# Fitting a minibinder to a Spirosoma plasmid stabilization protein

The surface in question spans two helices of a plasmid stabilization protein from Spirosoma, along with a strand and loops near the start of its chain. It mixes greasy side chains with polar and charged ones.

The target sequence: MTVNNWELLYSDNFLEELAAIQQYVSQFSSVRARKLTSGIMSFTVNKIPLNPHAYVEYTIMKTPDAIYRRALYKHDYAIVYKIQMDSLLFLDVYHTSRNKDV

The starting binder, 80 residues long: DVIAISGRDADGRPVPASRPPGLFEALFLRIFELRKAGRLAEAEEAREALERFYSRLREALGDQLEREYRAARREFEARQ

Backbone model:
């Protein structure tokens, strides 16, 4: 799928982590879980592709060209993606309160 | 390929909406705009790509986005 001249690619890990987040949140509120899932996906489709280089480097996977990025959705969820020549590859999503220095 | 928008800047150019469209709403809007411009082959390619994209999401996430997808699709079909 192409948005703003970027092909958007989603790794199995990204989708599995998103599903895990959704399942965890749904134990407390199905409405919040659906809104969260939709909001994260919309952020990857409608916002990140507008300027993918505007987000900070994902320093756990540091490279000379800083192609791994970490974007925050509403301060609470980090989305990790790789900038490729004509595509964005979404690699991971996690709740920031659960991330340690890994 | 601009998904877009409810306002304009001081120069009259579109800016991202203060309330951006929902995920599927924006994708269907792009298809609608291509059809309105007479770019029918591109509109059909975009529609097929959206269907494949939603199919992938449903495989991974189950029915979590089904209500939003169907609402957006219904609104799109009503505009035709």
């Amino acid at each position: 799928m192409t948005v703003n001249n970027w092909e958007l690619l989603y790794s199995d890990n990204f989708l599995e982590e998103l599903a895990a987040i959704q399942q965890y949140v749904s134990q407390f509120s199905s409405v919040r879980a659906r809104k969260l899932t939709s909001g994260i996906m919309s952020f990857t489709v409608n916002k990140i592709p507008l300027n993918p280089h505007a987000y900070v480097e994902y320093t756990i996977m540091k490279t000379p060209d800083a192609i791994y990025r970490r974007a925050l959705y509403k301060h609470d969820y980090a989305i990790v993606y790789k900038i490729q020549m004509d595509s964005l590859l979404f690699l991971d999503v996690y709740h920031t309160s659960r991330n340690k220095d890994v | 390929d601009v998904i877009a928008i409810s306002g304009r800047d001081a120069d009259g150019r579109p800016v991202p909406a203060s309330r951006p469209p929902g995920l599927f709403e924006a994708l269907f809007l792009r298809i609608f705009e291509l059809r309105k411009a007479g770019r029918l082959a591109e509109a059909e390619e975009a529609r097929e790509a959206l269907e494949r994209f939603y199919s992938r999401l449903r495989e991974a996430l189950g029915d979590q986005l089904e209500r939003e997808y169907r609402a957006a699709r219904r609104e799109f079909e009503a505009r035709q």

All structures and binding outcomes here are computed, not measured. The starting binder cannot be placed on the target with confidence. Each trial mutates the parent, meaning the best design so far.

## Valine in place of Ile5

What does valine in place of the binder's Ile5 do? Predicted affinity is higher, and this becomes the parent. The binder now settles into a pose, but Val5, in a loop, makes no consistent contact with the target, so the contacts leave the gain unexplained.

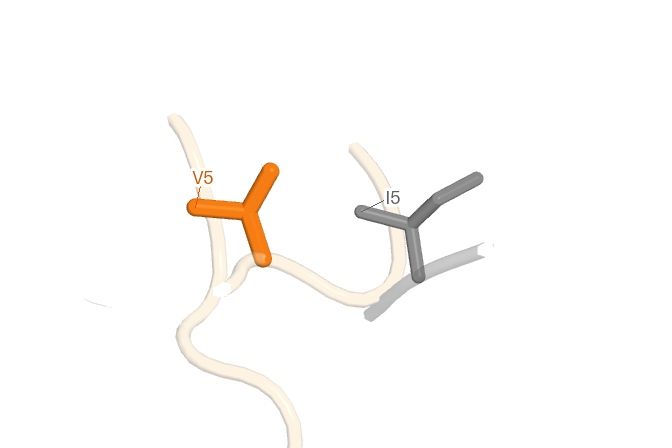
Valine in place of Ile5, with the old binder overlaid on the new pose and no target residue near enough to draw; close-ups show old side chains gray, new ones orange and target residues blue. Each close-up shows one of several predicted models, with close polar atoms joined by dashes; the text counts only contacts that most of the models share.

## Isoleucine in place of Gly22

How does isoleucine fare in place of Gly22? Predicted affinity is far lower. The loop glycine just grazes the target's Asn46, and the variant has no dependable pose. The loop may need a backbone shape that glycine adopts more easily.

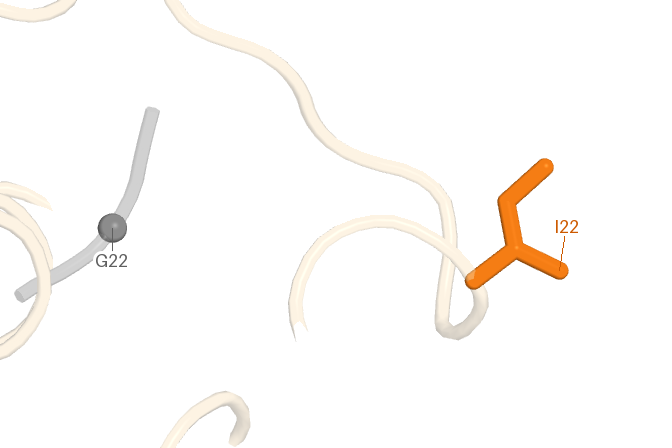
Isoleucine in place of Gly22, overlaid on the parent's pose, with no target residue near enough to draw.

## Arginine in place of Gln64

And arginine in place of Gln64, in the third helix? This is predicted to be very harmful. The glutamine hydrogen-bonds to the target's Gln22 and rests against Arg34. With arginine the pose becomes uncertain, plausibly because two positive charges are brought together.

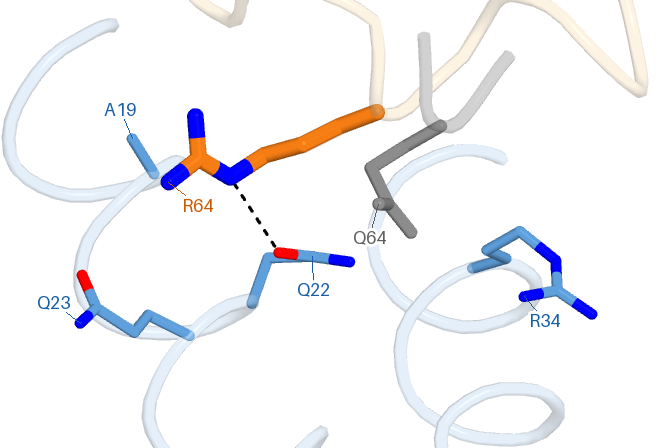
Arginine in place of Gln64, with target Ala19, Gln22, Gln23 and Arg34.

## Asparagine in place of Leu23, tyrosine in place of Phe53

What comes of asparagine in place of Leu23 together with tyrosine in place of Phe53? Predicted affinity falls sharply. Leu23, in a loop, covers the target's Met41, Ser42 and Val45, while Phe53, in the second helix, meets Met1, Tyr10 and Met41. The variant finds no reliable pose. Both mutations add polarity against largely greasy surface, but their effects cannot be separated.

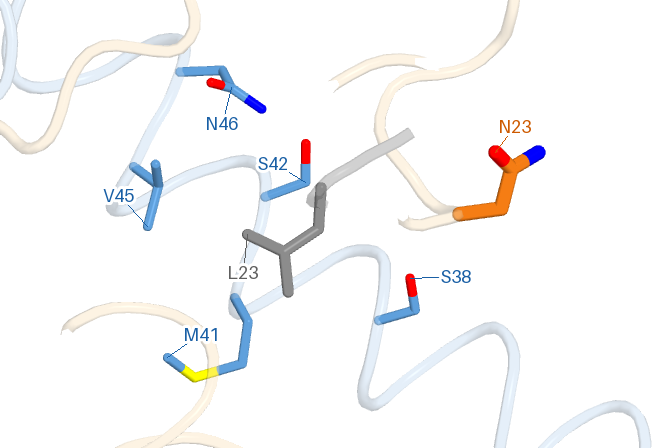
Asparagine in place of Leu23, overlaid on the parent's pose, with target Ser38, Met41, Ser42, Val45 and Asn46.

## Lysine in place of Arg56

What about lysine in place of Arg56, in the second helix? Predicted affinity is lower. The arginine forms a salt bridge with the target's Asp12, hydrogen-bonds to the backbone of Tyr10 and leans on Leu15. The lysine variant cannot be placed reliably, suggesting that arginine's broad, branched tip matters beyond its charge.

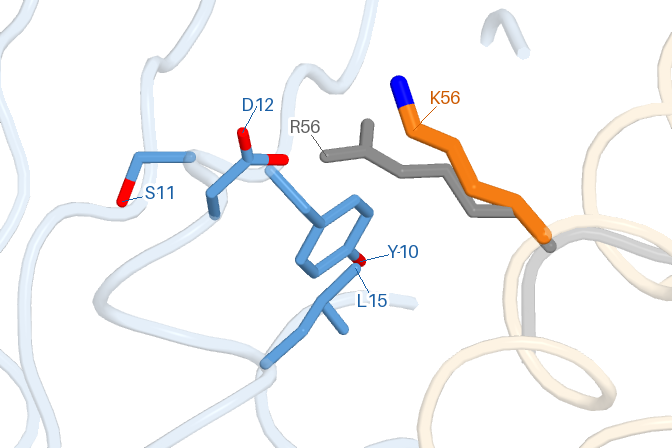
Lysine in place of Arg56, with target Tyr10, Ser11, Asp12 and Leu15.

## Proline in place of Leu65

What happens with proline in place of Leu65? The mutation is predicted to be strongly harmful. Leucine lies against the target's Thr37 and Ser38, and with proline the pose is in doubt. Lacking a backbone NH, proline probably disturbs the third helix as well as removing that packing.

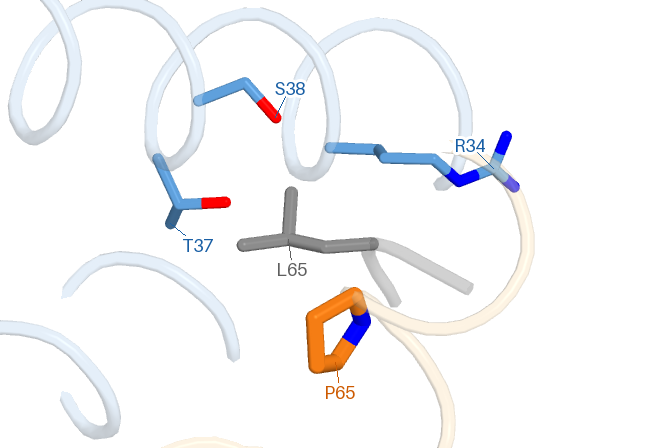
Proline in place of Leu65, with target Arg34, Thr37 and Ser38.

## Asparagine in place of Gly7

How does the design respond to asparagine in place of Gly7? Predicted affinity rises, making this the new parent. The loop glycine has no lasting contact, whereas asparagine touches the target's Val45 and hydrogen-bonds to its backbone, a plausible source of the gain. The pose also shifts: binder Val2 and Ala4 meet target Tyr10 and Glu7, while Leu27 and Phe53 give up some packing.

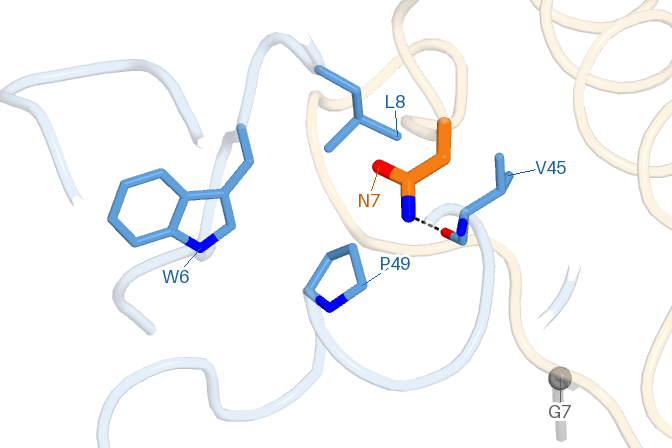
Asparagine in place of Gly7, with the old binder overlaid on the new pose, beside target Trp6, Leu8, Val45 and Pro49.

## Proline in place of Leu23

What does proline in place of Leu23 bring? Predicted affinity is lower. Leucine's fit against the target's Met41, Ser42 and Val45 gives way to an uncertain pose.

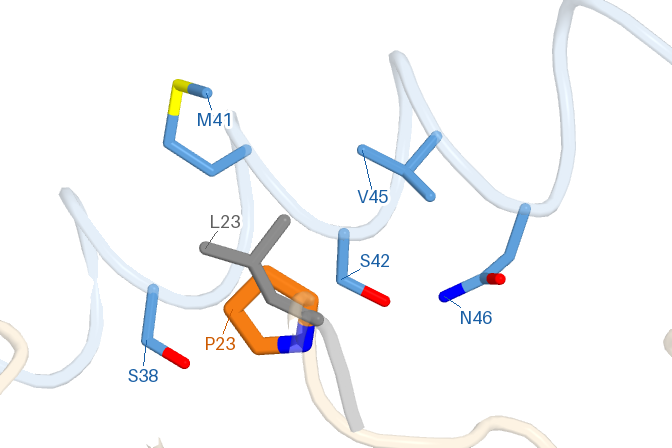
Proline in place of Leu23, with target Ser38, Met41, Ser42, Val45 and Asn46.

## Leucine in place of Pro14

And leucine in place of Pro14? This is predicted to be harmful. The proline, in a loop, sits against the target's Leu50, and the variant has no settled pose to show what leucine does there.

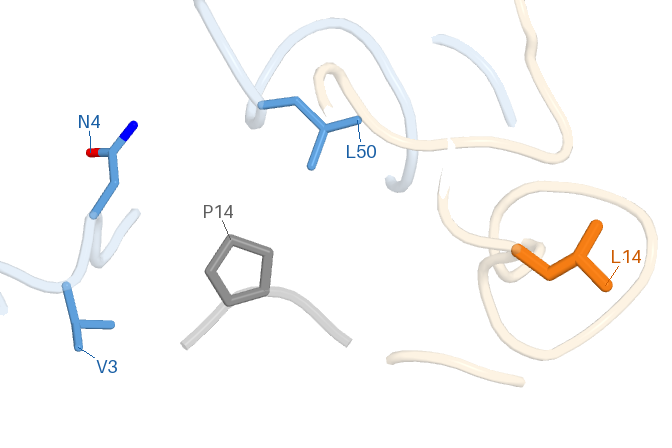
Leucine in place of Pro14, overlaid on the parent's pose, with target Val3, Asn4 and Leu50.

## Methionine in place of Asp1

What follows from methionine in place of Asp1? Predicted affinity drops. The aspartate sits near the like charge of the target's Asp12, but their backbones share a hydrogen bond. Methionine loses steady contact, and binder Val5 and Asn7 lose their hydrogen bonds to target Leu8 and Val45. Releasing this end of the chain seems to outweigh any relief from repulsion.

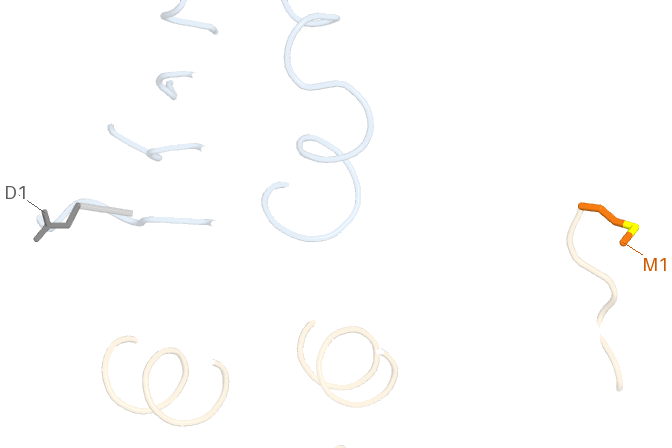
Methionine in place of Asp1, with the old binder overlaid on the new pose and no target residue near enough to draw.

## Leucine in place of Ala26

How does leucine do in place of Ala26, in the first helix? Predicted affinity is much lower. Alanine only brushes the target's Asn46, and leucine leaves the binder without a trustworthy pose. There may be too little room for the larger side chain.

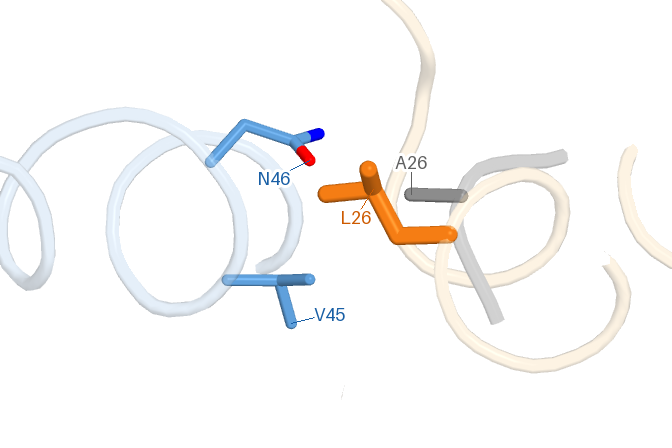
Leucine in place of Ala26, overlaid on the parent's pose, with target Val45 and Asn46.

## Leucine in place of Pro14, proline in place of Leu23

What if leucine in place of Pro14 is combined with proline in place of Leu23? Predicted affinity is far higher, and both are carried forward, although each alone is predicted to harm the same parent.

Leu14 lets go of the target's Leu50. Pro23 keeps Met41 and Ser42 but leaves Val45, which binder Leu27 picks up. The backbones of binder Pro21 and Gly22 gain hydrogen bonds to target Ser42 and Asn46. Perhaps freeing the loop at one point and stiffening it at another lets it settle against this helix. The credit belongs to the pair.

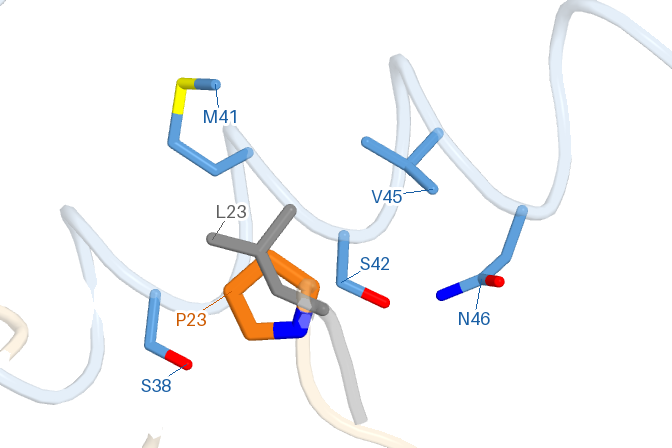
Proline in place of Leu23, with target Ser38, Met41, Ser42, Val45 and Asn46.

## Aspartate in place of Glu68

What does aspartate in place of Glu68 change? It is predicted to be helpful and joins the parent. Glutamate, in the third helix, hardly reaches a contact with the target's Ser38, while aspartate hydrogen-bonds to it, so the shorter side chain seems better aligned. As the pose shifts, binder Gln64 also meets Thr37 and bonds to the backbone of Arg34.

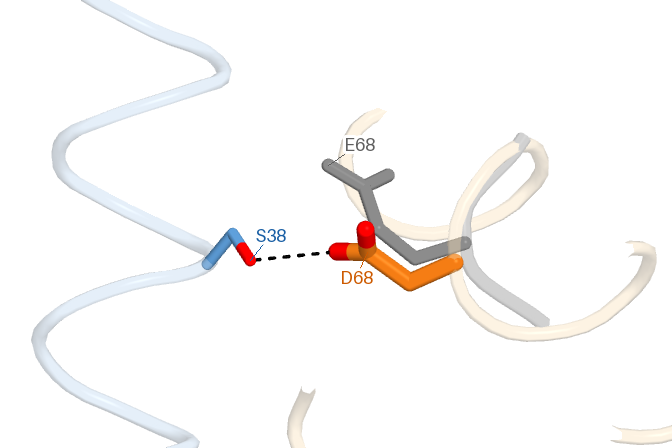
Aspartate in place of Glu68, with target Ser38.

## Isoleucine in place of Leu61

And isoleucine in place of Leu61, in the second helix? Predicted affinity is lower. Both side chains lie against the target's Leu18 and Ala19, so the contacts give no clear reason. The pose shifts, perhaps to accommodate isoleucine's branch close to the backbone.

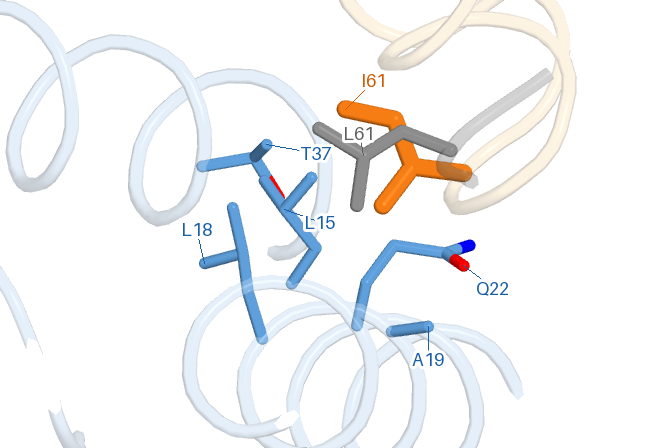
Isoleucine in place of Leu61, with target Leu15, Leu18, Ala19, Gln22 and Thr37.

## Isoleucine in place of Phe53, leucine in place of Ala60

How does isoleucine in place of Phe53 fare alongside leucine in place of Ala60? The pair is predicted to be harmful. Ile53 keeps the target's Tyr10 but trades Met1 and Met41 for Leu15, which Leu60 touches just as alanine does. In the shifted pose, binder Arg56 loses Leu15 and Leu27 loses Val45. Either the missing ring or crowding around Leu15 could be responsible.

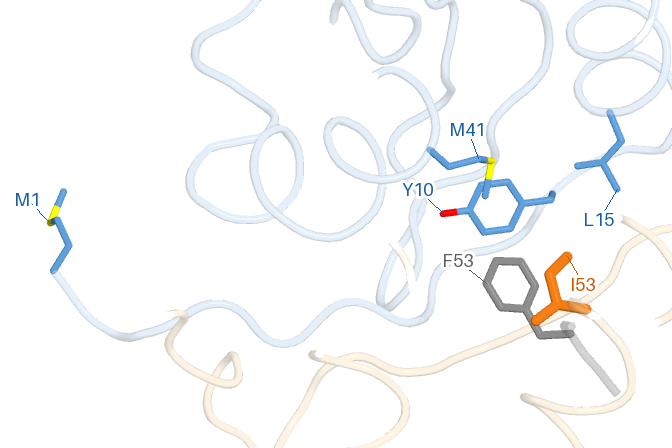
Isoleucine in place of Phe53, with target Met1, Tyr10, Leu15 and Met41.

## Tryptophan in place of Pro23

What comes of tryptophan in place of Pro23? Predicted affinity is far lower. Tryptophan keeps the target's Met41 and Ser42, adds Val45 and hydrogen-bonds to Ser38. But the pose shifts, and binder Pro21, Gly22 and Gln64 lose their hydrogen bonds to Ser42, Asn46 and Arg34. The bulky ring probably wins its contacts by displacing its neighbors.

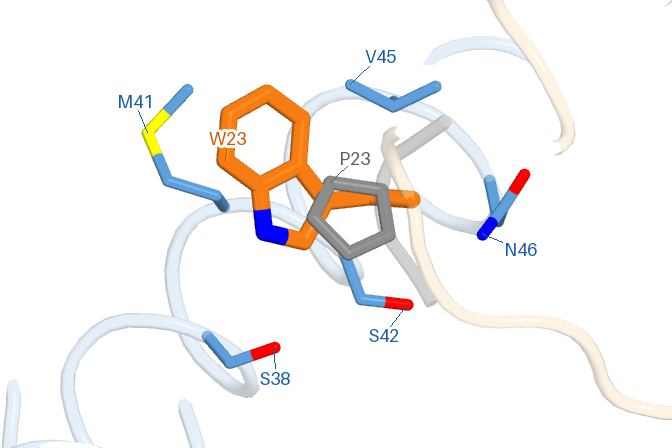
Tryptophan in place of Pro23, with target Ser38, Met41, Ser42, Val45 and Asn46.

## What this target wants

The best design carries Val5, Asn7, Leu14, Pro23 and Asp68. It has a confidently modelled interface and far higher predicted affinity than the start.

Its sequence: DVIAVSNRDADGRLVPASRPPGPFEALFLRIFELRKAGRLAEAEEAREALERFYSRLREALGDQLERDYRAARREFEARQ

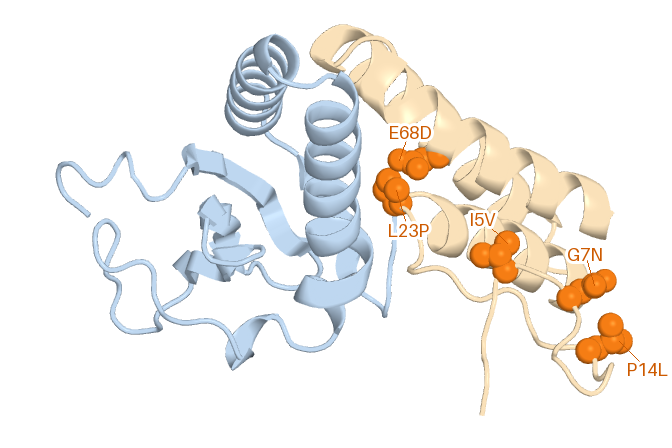
The final complex, with the target pale blue, the binder pale orange and side chains that differ from the start as orange spheres.

The predictions favor a greasy center: binder Phe53 against target Met1, Tyr10 and Met41, Leu57 on Met41, Leu27 on Met1 and Val45, Ala60 on Leu15, Leu61 on Leu18 and Ala19, and Leu65 on Thr37 and Ser38.

Around it, they favor polar groups of a particular shape: binder Arg56 for target Asp12 and the Tyr10 backbone, neutral Gln64 beside Arg34, and short Asp68 for Ser38. The backbone of Pro21 and Gly22 should lie close enough to bond to target Ser42 and Asn46, an arrangement that appears when Pro23 comes with Leu14.

They disfavor bulk at binder positions 22 and 26, tryptophan at 23, arginine at 64 and proline at 65. Even near matches, such as lysine at 56 or isoleucine at 61, lower predicted affinity.